# Nanobody variants against a uracil DNA glycosylase superfamily protein

The nanobody covered a surface formed mainly by two helices, their adjoining loops and part of a strand. The target was a uracil DNA glycosylase superfamily protein from Gammaproteobacteria. All structures and binding effects here were computed, not measured, and may be mistaken.

Target sequence: MGAKPIIQGSYKAKVLIIGQAPGLKAHQTCQPFNDPSGDRLRDWLGVSRIQFYNPELFAIMPMAFCYPGKGKSGDLPPPKICAPTWHSQVLATLSHVSLTLLIGQYAQKCYLTQYSSVTEMVKNADFSSQSHLPLPHPSPRNQIWLKKHDWFEKDSVPQLKTRVSTALSS

Starting nanobody: QLQLVESGGGLVQAGGSMRLSCAASGFIDDYIMGWHRQAPGKQRELVAKIALAGTYYDDSVKGRFTISRDNTKNTVYLQMNSLKVEDTAVYYCAAQVWRKLDGGPYWGQGTQVTVSS

Backbone model:
């Protein structure tokens, strides 16, 4: 087992969140989304900080940088954001998750069969029924996108809140 | 499309043992493999899952059942010990590409396990 832990969660978790934590590696994160992005995310989900940081309710898995090996070429390409292989161990142990949230392009690209763009994935998702929901990043820096696509907060987020509430009660 | 064929089921007395096999038509390295069961009149329920590393067992089978995989043979096993009448069910093998969460698992046709008292 490497030193690449799941940031938060237990096998009892009801909702799984997969996304890139800005500027952080798994080893350095004490409390994910303890920032304005997290404030917006918790508002979208309709949950308190106590609920969000309860590992029996939420599991949180970061995307990682995957470094290429050197032996195949003289120049190393830059690392890519990927779904690291230890994600498979976590996914195998999460037996109670009924809703998975894929925050941002890298989680969506790595985990969905067909990926085009965050906008298209979110626009075309069925927030009332899909078990794997793509989300835009909740960062304050994404405010232009949110204003341009106001249907997300007006139409999608109310459905998301219902889905989260149902998942946490199961 | 990955095809799964279960085998090894049958009749066994309570307290006995049985080993199920699930042969896949291709490489299983990228799959989370699992066993589910469905008793008459009940919903299908998860029994065990296995990734390349890491396993999960339902509480009703912990300590009695062991899931294992042999990727060189594209096969997954379920060793069932200390069998109880309550373990009577059709057992299904499942495979889920772990990097494609929106794809449903592939299922086998199932194999009957009957535990007699």

Numbering runs sequentially along each chain, not by an antibody scheme, and all mutations were in the binder. Initially, CDR1 and CDR2 lay along target residues Ser88 to Ser95, while CDR3 reached from the target's Ala83 across to Tyr111, Thr113 and His132.

## Isoleucine in place of Lys49

The isoleucine 49 mutant looked like a large step backward in predicted binding. This CDR2 lysine had rested against target Ala92 and hydrogen-bonded to its backbone. The variant could not be placed reliably, perhaps because an isoleucine side chain cannot donate that bond.

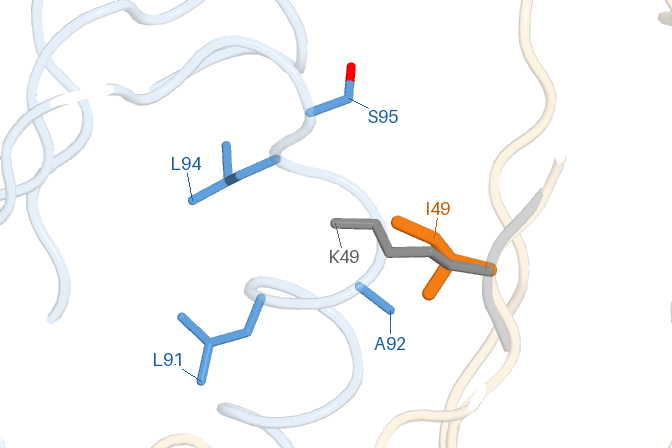
Isoleucine (orange) in place of Lys49 (gray), overlaid on the earlier pose, with target Leu91, Ala92, Leu94 and Ser95 (blue). The close-ups each come from a single predicted structure, whose polar contacts are dashed; the description keeps to bonds found in a majority of the models.

## Leucine in place of Ala51

With leucine at 51, recognition of the target was predicted to deteriorate sharply. The alanine had sat against Ser88 on a target helix. No dependable binding mode emerged, suggesting that this spot had room for a methyl group but little more.

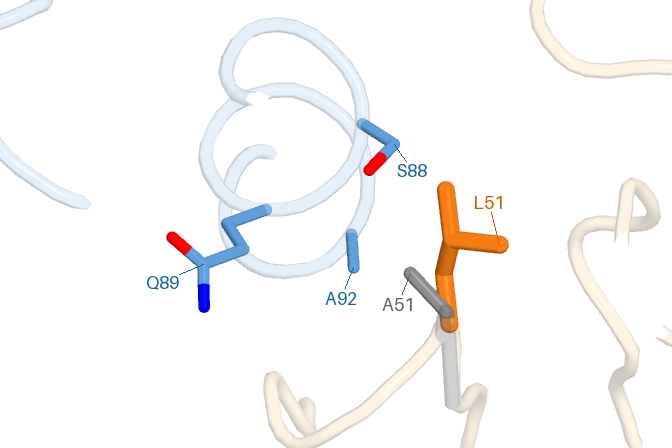
Leucine in place of Ala51, with target Ser88, Gln89 and Ala92.

## Glycine in place of Leu52, glutamate in place of Ala53, phenylalanine in place of Thr55

These three CDR2 mutations improved predicted binding and were carried forward. Gly52 grazed target Gln89, where leucine had made no lasting contact. Glu53 replaced alanine's packing on Gln89 with a backbone hydrogen bond, and Phe55, like threonine, only skimmed the surface. Several CDR3 contacts also shifted, so no single mutation could be credited.

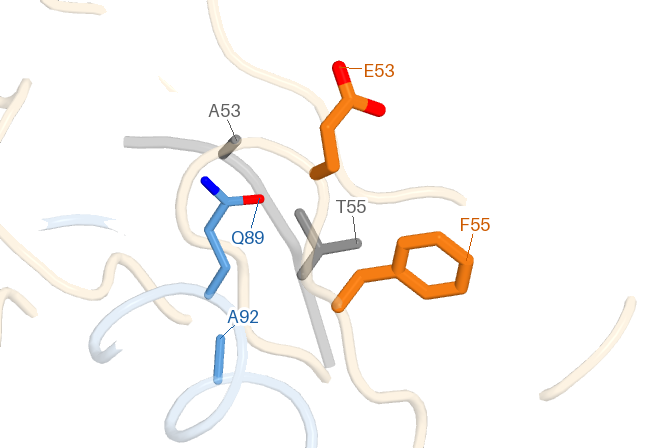
Glutamate in place of Ala53 and phenylalanine in place of Thr55, with target Gln89 and Ala92.

## Leucine in place of Pro105

The binder bearing leucine at 105 was predicted to engage more tightly than the best design so far, and the mutation was kept. Neither residue touched the target consistently. Removing proline's backbone constraint may have let CDR3 settle differently: binder Leu101 gained contacts with target Leu91 and His132, and binder Lys100 traded a hydrogen bond with target Cys110 for one with Leu112.

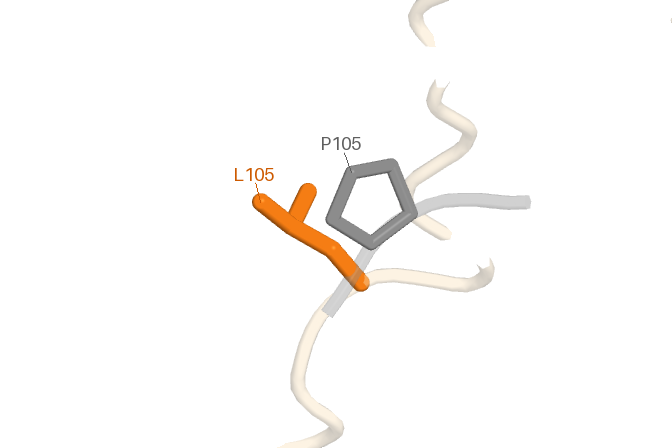
Leucine in place of Pro105, with no target residue near enough to draw.

## Leucine in place of Gly52, tryptophan in place of Phe55, phenylalanine in place of Tyr56

In this triple variant, the modelled interaction was greatly weakened. Phe56 still lay against target Thr93 and Ser95 but, lacking tyrosine's hydroxyl, lost the hydrogen bond to Ser95. Leu52 gave up glycine's faint contact, and Trp55 remained peripheral. Binder Glu53 and Lys100 also lost hydrogen bonds, and any of the mutations could have contributed.

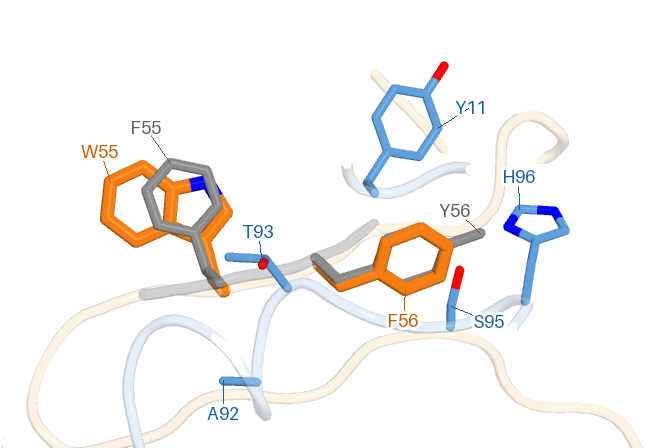
Phenylalanine in place of Tyr56 and tryptophan in place of Phe55, with target Ala92, Thr93 and Ser95.

## Valine in place of Ala51, serine in place of Trp98, phenylalanine in place of Leu101

This combination amounted to a major downgrade in predicted binding, with no reliable placement. Binder Ala51 had met target Ser88, while binder Trp98 had bridged both helices and Leu101 had fitted among target Leu91, Tyr111 and His132. Crowding at 51 or 101 and lost packing at 98 were all plausible causes.

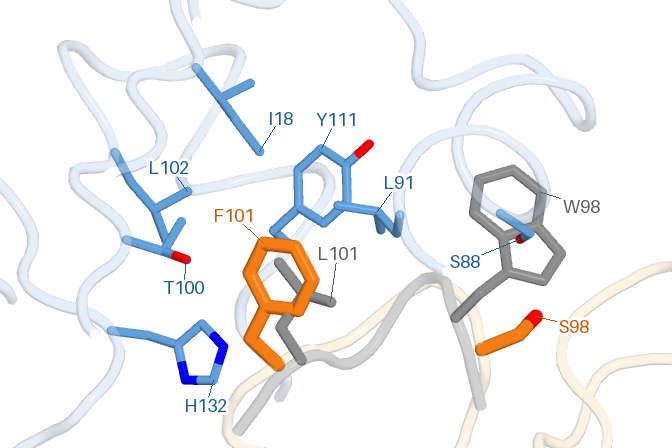
Phenylalanine in place of Leu101 and serine in place of Trp98, with target Ser88, Leu91, Tyr111 and His132.

## Histidine in place of Glu53

The histidine 53 mutant looked like a wash in the predictions, so glutamate stayed. Both residues made a backbone hydrogen bond to target Gln89, suggesting that the negative charge mattered little.

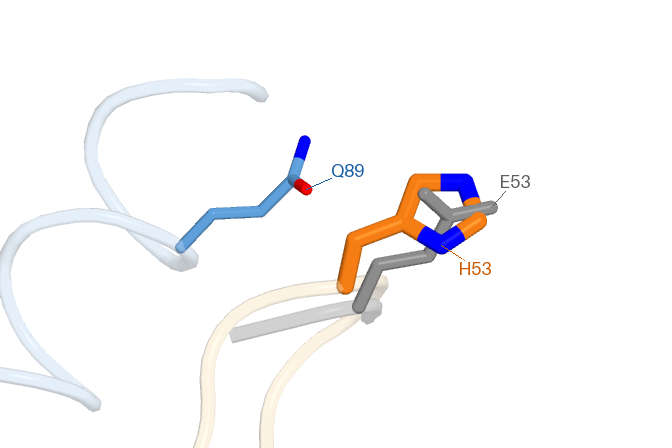
Histidine in place of Glu53, with target Gln89.

## Serine in place of Ala51, tyrosine in place of Gly52, leucine in place of Lys100

With these three mutations, recognition was expected to deteriorate severely, and no trustworthy complex emerged. Leucine could not reproduce the lysine's hydrogen bonds to the target backbone at Lys109 and Leu112. Added polarity beside target Ser88 or bulk beside Gln89 may also have hurt.

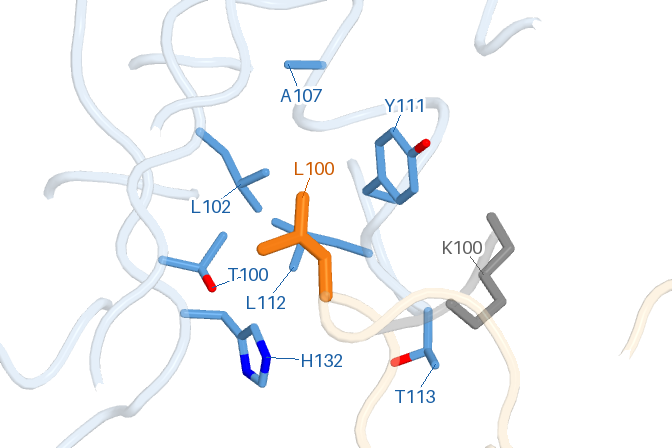
Leucine in place of Lys100, overlaid on the earlier pose, with target Tyr111, Leu112 and Thr113.

## Tryptophan in place of Tyr56

Tryptophan at 56 made no appreciable difference to predicted binding and was not adopted. It preserved the packing against target Thr93 and Ser95 and the hydrogen bond to Ser95, and also reached Tyr11. Either aromatic hydrogen-bond donor apparently suited this loop.

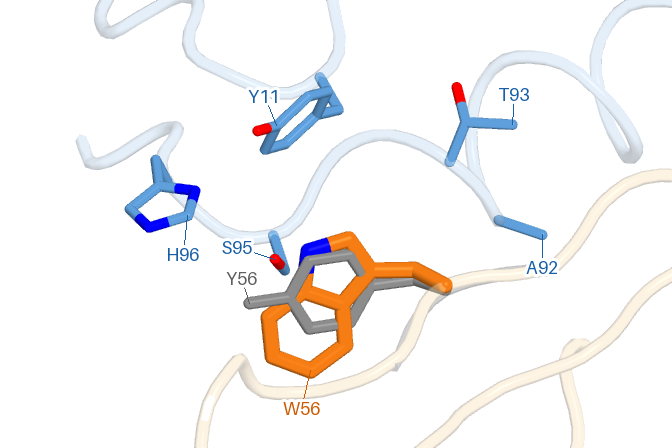
Tryptophan in place of Tyr56, with target Tyr11, Thr93 and Ser95.

## Histidine in place of Gly52

The binder bearing histidine at 52 was computed to engage less tightly than the best design so far. Like glycine, histidine only brushed target Gln89, but binder Arg99 lost its packing on target Ala83, and binder Lys100 its bond to target Lys109. A side chain here may have disturbed a loop shape that glycine allowed.

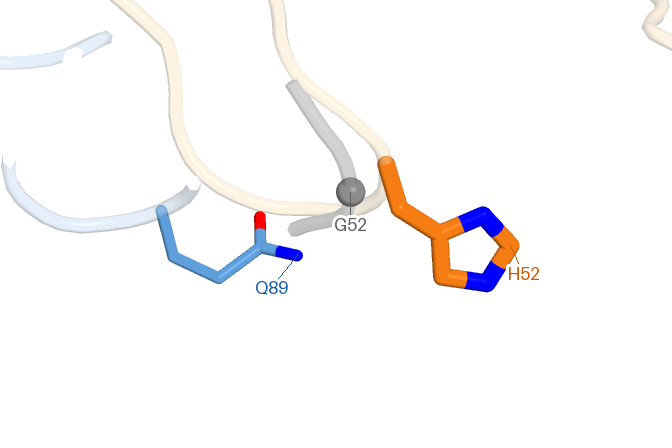
Histidine in place of Gly52, with target Gln89.

## Histidine in place of Lys49, threonine in place of Trp98, tyrosine in place of Leu101

In the variant with these three mutations, the predicted interaction was much weaker and its geometry uncertain. Lys49 had by then been hydrogen-bonding to the backbone of target Leu91 and Leu94, which histidine may have been too short to reach. Threonine lacked tryptophan's broad face, and tyrosine may have crowded target Tyr111 and His132, but these effects could not be separated.

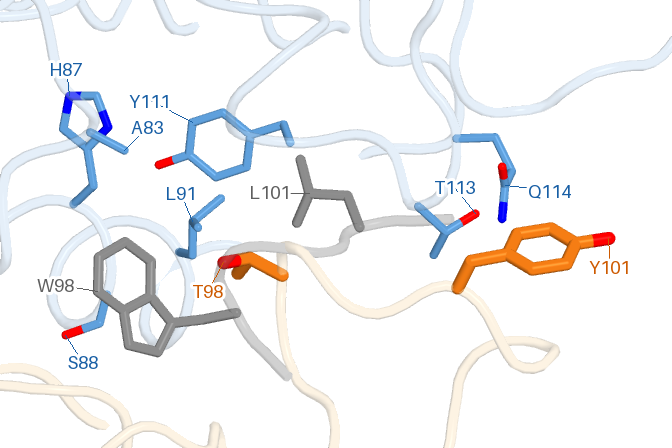
Tyrosine in place of Leu101 and threonine in place of Trp98, overlaid on the earlier pose, with target His87, Leu91 and Tyr111.

## Leucine in place of Val97, asparagine in place of Gly103

This CDR3 pair counted as an upgrade to predicted binding, and both mutations were carried forward. Before and after, position 97 made no persistent contact and position 103 only grazed target Thr113. The contacts did not explain the gain.

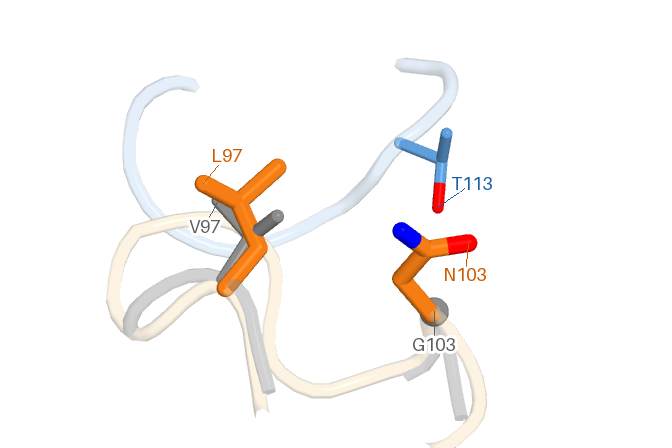
Asparagine in place of Gly103 and leucine in place of Val97, with target Thr113.

## Serine in place of Trp98

The serine 98 mutant looked like a step backward in the model. Tryptophan had spread across target Ala83, Thr85, His87, Ser88, Leu91 and Tyr111, whereas serine reached only Ser88. Binder Arg99 gained packing against target Ala83 and Tyr111, apparently too little to replace the large ring.

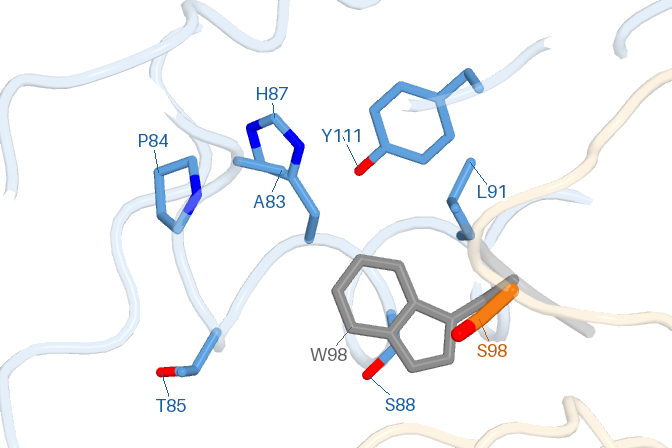
Serine in place of Trp98, with target Ala83, His87, Ser88 and Tyr111.

## Aspartate in place of Glu53

With aspartate at 53, recognition was predicted to continue essentially unaltered, and glutamate was retained. The backbone hydrogen bond to target Gln89 gave way to a glancing contact, implying that the bond had contributed little.

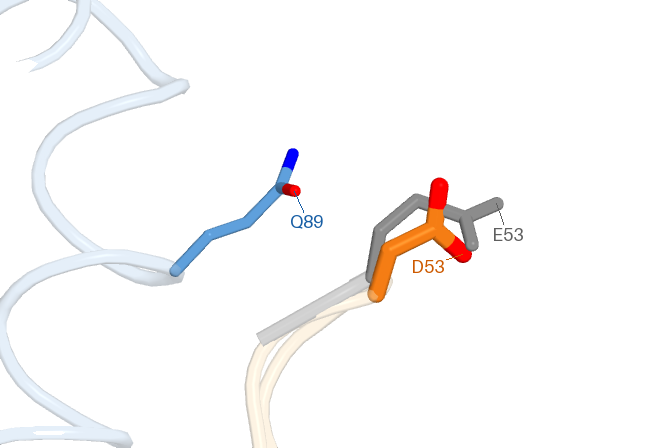
Aspartate in place of Glu53, with target Gln89.

## Methionine in place of Lys49, glutamine in place of Ala51

These two mutations severely impaired predicted binding, leaving no credible pose. Methionine lacked the amino group that had bonded to the backbone of target Leu91 and Leu94, and glutamine added bulk against target Ser88. Either could have been responsible.

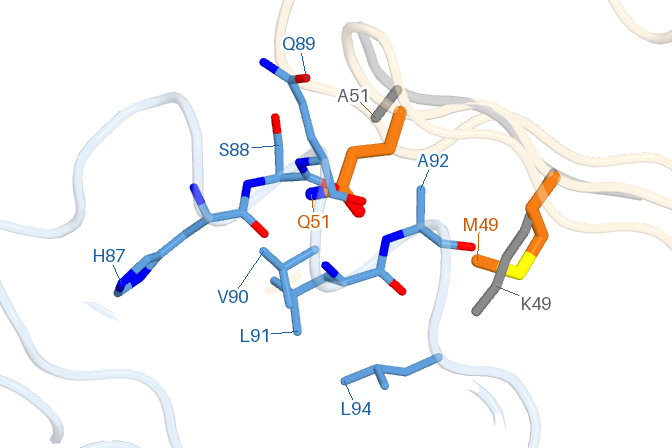
Glutamine in place of Ala51 and methionine in place of Lys49, overlaid on the earlier pose, with target Ser88, Leu91 and Leu94.

## Tryptophan in place of Gly52

The binder bearing tryptophan at 52 was predicted to engage far less tightly than the best design so far. Contact with target Gln89 stayed marginal and offered no explanation. As with histidine, the loop may have accommodated a large side chain poorly.

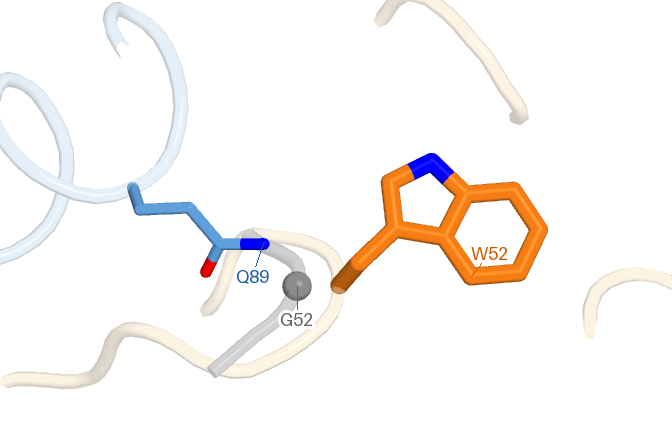
Tryptophan in place of Gly52, with target Gln89.

## The best design and what the target favored

The best design overall carried Gly52, Glu53, Phe55, Leu97, Asn103 and Leu105. Its predicted binding was far better than the starting nanobody's, and its interface was modelled with confidence.

Final sequence: QLQLVESGGGLVQAGGSMRLSCAASGFIDDYIMGWHRQAPGKQRELVAKIAGEGFYYDDSVKGRFTISRDNTKNTVYLQMNSLKVEDTAVYYCAAQLWRKLDNGLYWGQGTQVTVSS

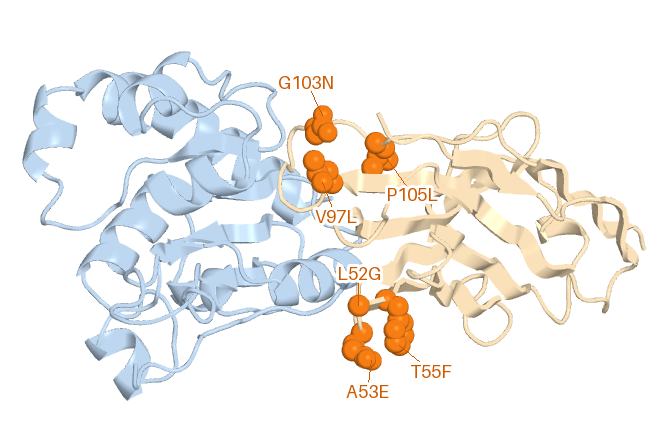
The final complex, with the target pale blue, the binder pale orange and side chains that differ from the start as orange spheres.

In CDR2, the predictions favored lysine at 49, a long donor that reached the target backbone at Leu91 and Leu94, and a small alanine at 51 against target Ser88. Glycine was preferred at 52, and tyrosine or tryptophan at 56 packed against and hydrogen-bonded to target Ser95. Position 53 accepted glutamate, histidine or aspartate.

In CDR3, they favored a broad aromatic, Trp98, spanning the two target helices. Binder Lys100 bonded to the target backbone and Leu101 nestled against target Tyr111 and His132, although both were mutated only alongside other positions. Leucine at 105 and the Leu97 and Asn103 pair helped despite little direct contact.

The predictions argued against a nonpolar residue at binder position 49, added bulk at 51 or 52, and a small side chain at 98.